Engineer: The target is Thiamine-binding protein domain-containing protein.

Target sequence: MNLRAEFTTEPFEGEGEPPSHAAIARDVLRESGLDPEFGPLGTAISGERGAVLAALSRVMERALDAGADRITMQVTVEDEPQDS

Starting minibinder sequence: SIKERAEKEIKILLKKANKLYEEFKKEEGPLDIKGIHEAYWLLLDAMHLARKYAKDKIQDVKNMAQKFVDLFRKRGGKFLEKAAAQIEKRFNQ

Analyst: Every structure and binding outcome discussed here is a computational prediction, not a measurement.

Engineer: How does the first candidate, F79Y+A83I, fare?

Analyst: It is predicted to bind better and becomes the template for further substitutions. Both positions lie on binder helix 4. Y79 keeps the phenylalanine's contacts with target G14, E15 and P40. A83 meets only target L41, whereas the larger isoleucine also reaches P40, plausibly filling out a hydrophobic patch. This candidate cannot separate the two contributions.

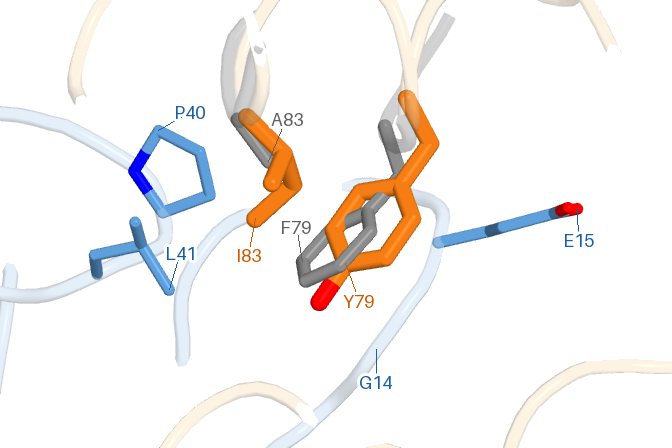
F79Y+A83I with target G14, E15, P40 and L41, showing old side chains in gray, new ones in orange and target residues in blue. Throughout, dashed lines are the polar contacts of just the one model drawn; only those that persist from model to model count as bonds in the text.

Engineer: What about Q86M+R90I on the same helix?

Analyst: Predicted affinity falls sharply. In the template, Q86 hydrogen-bonds to the backbone of target L41 and G42, and R90 forms a salt bridge with target E6. The candidate has no reliable placement, so its contacts are unknown, but these nonpolar side chains cannot reproduce those polar bonds.

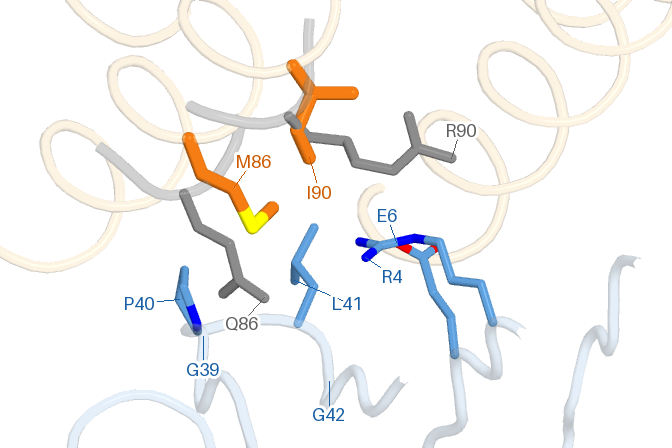
Q86M+R90I with target R4, E6 and G39 through G42.

Engineer: And Q86M+R90Y?

Analyst: That is also predicted to be very damaging, and the binding arrangement is again uncertain. Tyrosine offers a hydroxyl but no positive charge for target E6. Since both candidates share Q86M, the loss could stem from either position.

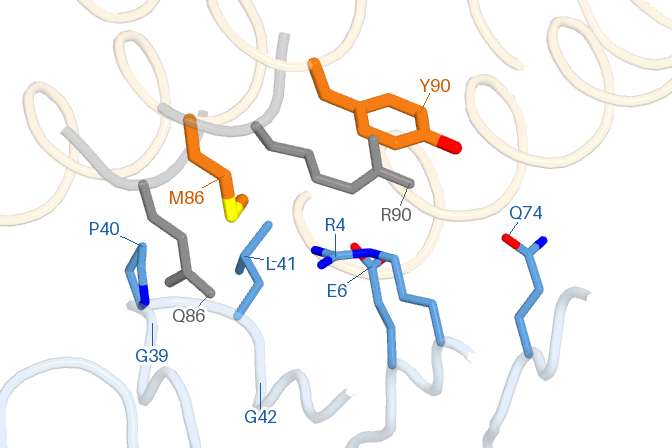
Q86M+R90Y with target R4, E6, G39 through G42, and Q74.

Engineer: What does Y79K+I87G do?

Analyst: It is predicted to bind worse. Lysine only grazes target G14, giving up the ring's broader contact, while glycine removes the helix 4 side chain that rests against target L41. Glycine may also destabilize the helix.

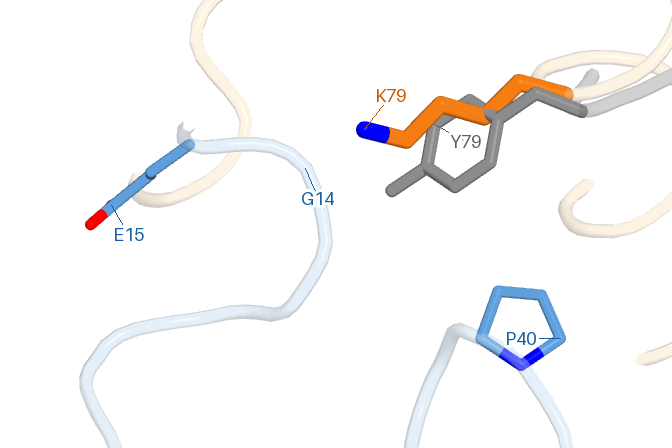
Y79K with target G14, E15 and P40.

Engineer: How about H37Y+H48Q, on binder helix 2?

Analyst: Predicted affinity drops steeply. The template's H37 lies against target F12 and L41 and hydrogen-bonds to the backbone of P40, while its H48 merely brushes target T76. That makes H37Y the likelier cause, though the modelled complex is too uncertain to show new contacts.

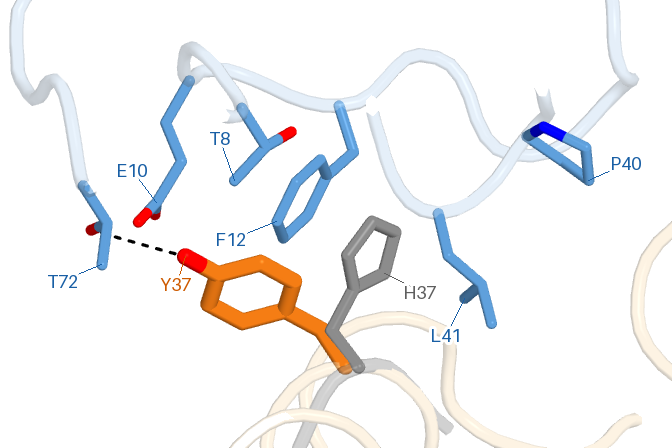
H37Y with target T8, E10, F12, P40, L41 and T72.

Engineer: And H37Y alone?

Analyst: It too is predicted to bind far worse, again without a dependable placement, so the loss does not require H48Q. Tyrosine is probably too long to preserve the histidine's fit and backbone hydrogen bond.

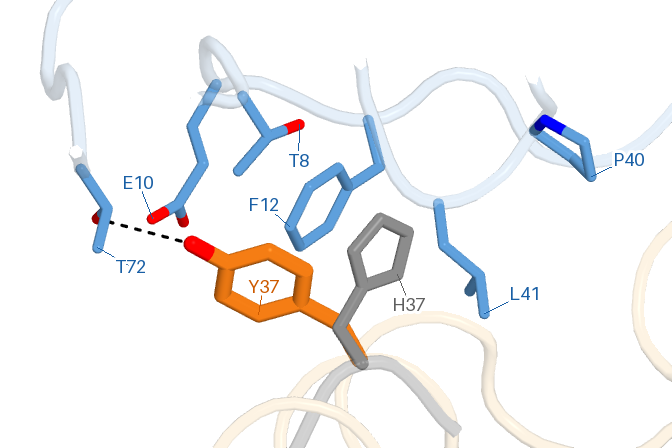
H37Y alone, with target residues including F12, P40 and L41.

Engineer: What happens with K34Y, a turn away on that helix?

Analyst: Predicted affinity rises, and this becomes the template. Lysine already contacts target F12, but tyrosine adds a hydrogen bond to its backbone. An aromatic ring bearing a hydroxyl seems suited to a loop offering both a phenyl ring and polar backbone atoms.

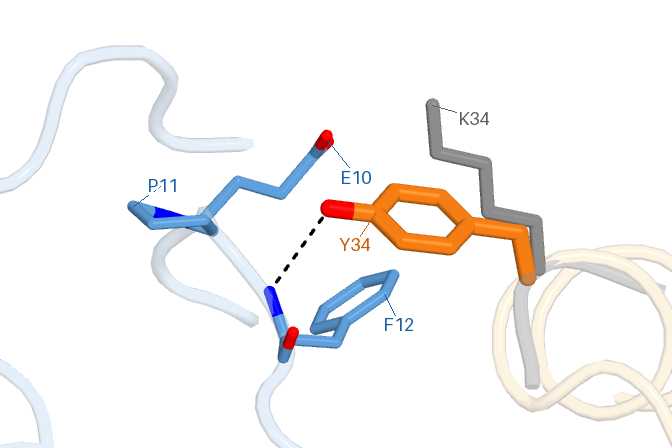
K34Y with target E10, P11 and F12.

Engineer: How does I83K compare?

Analyst: It is predicted to be highly damaging. Lysine still reaches target P40 and L41, but binder H37 loses its hydrogen bond to P40, and binder Y79 and K82 lose contact with that proline. New contacts from binder Y40 to target E6 and binder Q86 to target P40 do not compensate. A charge on this hydrophobic patch probably disturbs the surrounding fit.

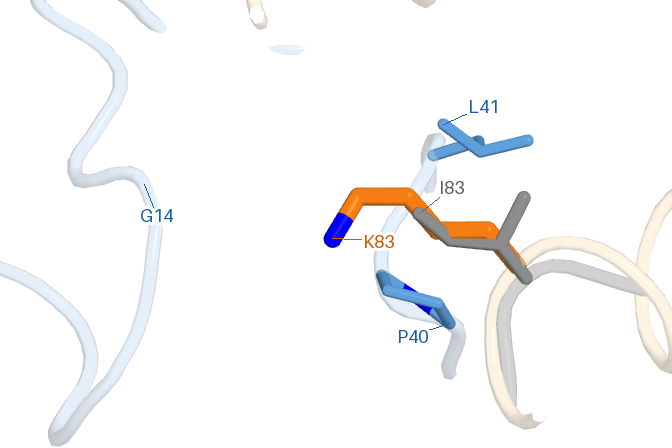
I83K with target G14, P40 and L41.

Engineer: What about Y79Q?

Analyst: Predicted affinity falls a long way. Where tyrosine lies against target G14, E15 and P40, glutamine only skims E13 through E15. A flexible polar side chain appears to be a poor replacement for a broad, flat ring here.

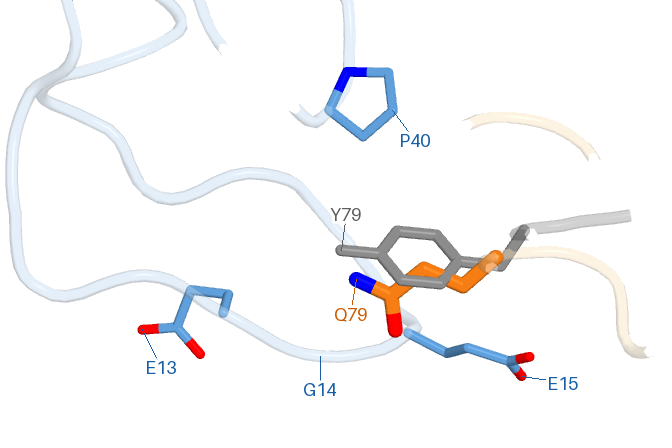
Y79Q with target E13, G14, E15 and P40.

Engineer: And Y34F+I36Y+Q86D?

Analyst: This candidate is predicted to bind much worse. Binder F34 still meets target F12 but lacks the hydroxyl that bonds to its backbone. Position 36 on helix 2 hardly reaches target L41 with either side chain. Binder D86 contacts target P40, losing glutamine's hydrogen bonds to L41 and G42, perhaps because aspartate is shorter and lacks a donor. Binder H37 and R90 gain backbone bonds to those two residues, but binder Y79 and K82 lose target P40. No single substitution can be blamed.

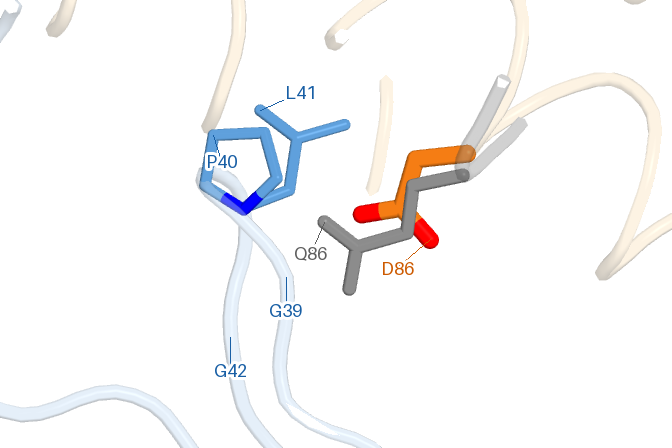
Q86D with target G39, P40, L41 and G42.

Engineer: What comes of Y79K+K89Y?

Analyst: The pair is predicted to be damaging. Binder K79 makes only glancing contact with target E13 and E15, despite their opposite charge. Further along helix 4, K89 has no consistent partner, and tyrosine there scarcely reaches target E37. Losing the ring at 79 is the likelier explanation.

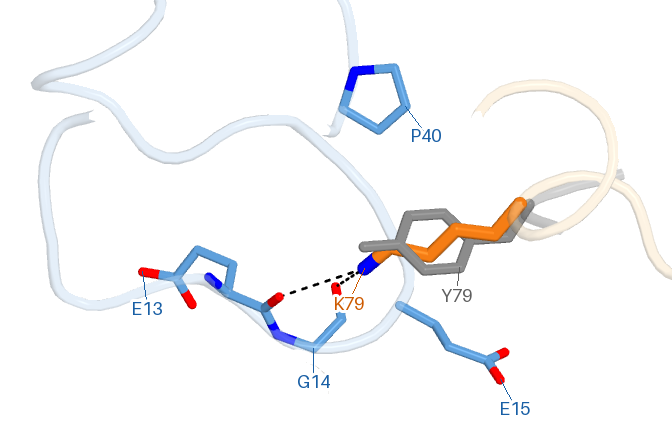
Y79K with target E13, G14, E15 and P40.

Engineer: How does W41Q+L44K+K82A fare?

Analyst: It is predicted to be advantageous, and all three substitutions enter the template. On helix 2, W41 spreads across target strand residues E6, F7 and T72 through Q74. Glutamine instead hydrogen-bonds to Q74, while binder D45 loses its own bond to that residue. L44K turns a nonpolar contact with target E6 into a salt bridge, and on helix 4, A82 retains the lysine's contact with target P40. Polar partners may suit these strands better than hydrophobic bulk, though no substitution is isolated.

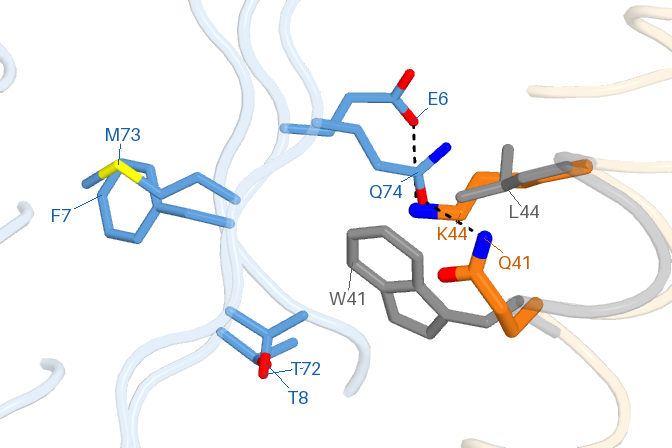
W41Q+L44K with target E6, F7, T8, T72, M73 and Q74.

Engineer: What about Y34N+H37S?

Analyst: Predicted affinity falls markedly. Binder N34 loses the backbone hydrogen bond and most contact with target F12. Binder S37 keeps F12 but gives up target L41 and the bond to P40, and binder I33 loses target G14. The shorter side chains probably cannot span the gap to these loops.

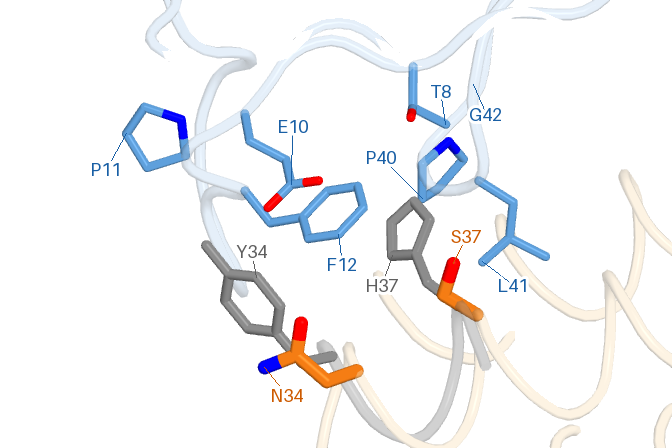
Y34N+H37S with target residues including F12, P40 and L41.

Engineer: Does H48Y change anything?

Analyst: It is predicted to be tolerated, with about the same outcome, so the template keeps H48. Either ring only brushes target T76, suggesting that this position is peripheral.

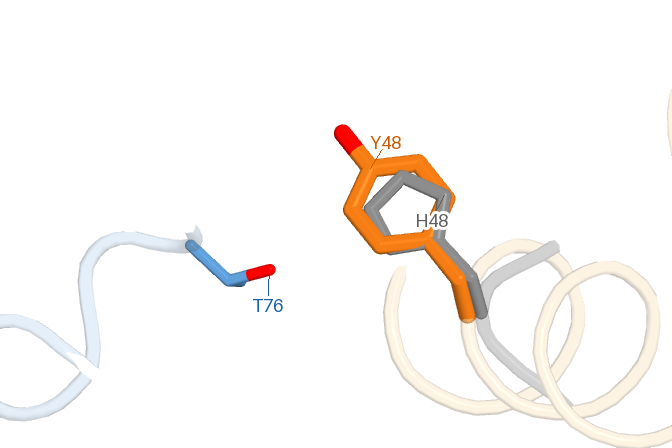
H48Y with target T76.

Engineer: And Y40R+A82I+I87V?

Analyst: That is predicted to bind far worse. On helix 2, R40 keeps tyrosine's contact with target L41, adding a hydrogen bond to its backbone and a salt bridge to target E6. Binder I82, like alanine, meets target P40. Binder I36 gains contact with L41, and binder Y79 bonds to the backbone of target G14. Against that, the smaller V87 nearly loses L41, and binder Q41 loses its bond to target Q74. Those losses may matter, but the contacts do not readily explain so large a drop.

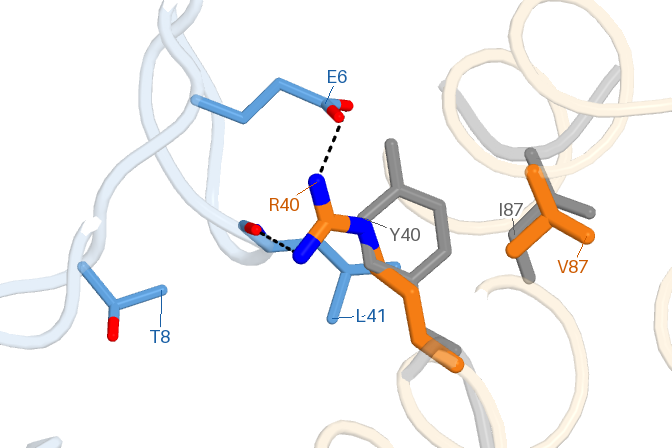
Y40R+I87V with target E6, T8 and L41.

Engineer: What does Y79L do?

Analyst: It is predicted to be strongly damaging. Leucine retains target G14 and P40 but loses E15. Hydrophobicity alone seems insufficient without the flat aromatic face.

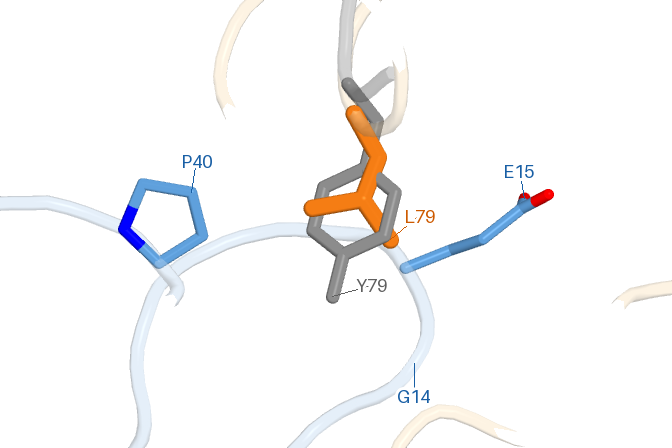
Y79L with target G14, E15 and P40.

Engineer: And Y79F?

Analyst: Predicted affinity is essentially unchanged, and the template keeps Y79. Both rings contact target G14, E15 and P40, so the hydroxyl looks dispensable. This suggests that A83I drives the gain from F79Y+A83I, although the surrounding sequence now differs.

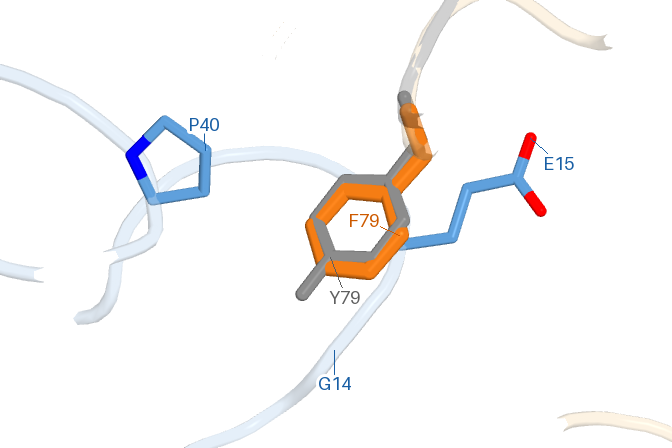
Y79F with target G14, E15 and P40.

Engineer: Which design comes out best overall?

Analyst: The current template, carrying K34Y+W41Q+L44K+F79Y+K82A+A83I. It is predicted to bind far better than the starting design, and its interface is modelled with confidence.

Final sequence: SIKERAEKEIKILLKKANKLYEEFKKEEGPLDIYGIHEAYQLLKDAMHLARKYAKDKIQDVKNMAQKFVDLFRKRGGKYLEAIAAQIEKRFNQ

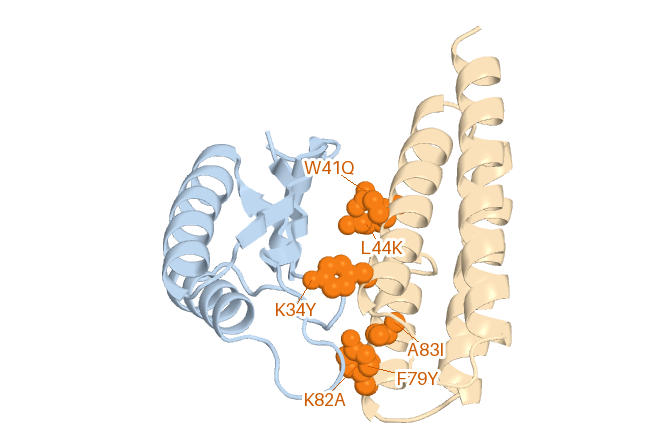
The final complex, with the target in pale blue, the binder in pale orange and side chains that differ from the start as orange spheres.

Engineer: What does this target want from a binder?

Analyst: The predictions favor close nonpolar contact around target P40 and L41, with hydrogen bonds to the loop backbones. On binder helix 4, that means tyrosine or phenylalanine at 79, isoleucine at 83 and probably 87, and glutamine at 86, while alanine suffices at 82. On helix 2, they favor tyrosine at 34 for target F12 and histidine at 37 to bridge the two loops, with binder I33 and Y40 adding contact.

Over the target's strands, they favor polar partners: binder Q41 for target Q74, and binder K44 and R90 for target E6. These preferences, like those at 82, 86 and 87, rest on combined substitutions.

The predictions argue against lysine at 83, a nonaromatic residue at 79 and tyrosine at 37, and against combinations that shorten 34 and 37, shrink 87 or remove the polar bonds at 86 and 90. Extra hydrogen bonds and salt bridges do not guarantee higher predicted affinity when existing contacts are lost.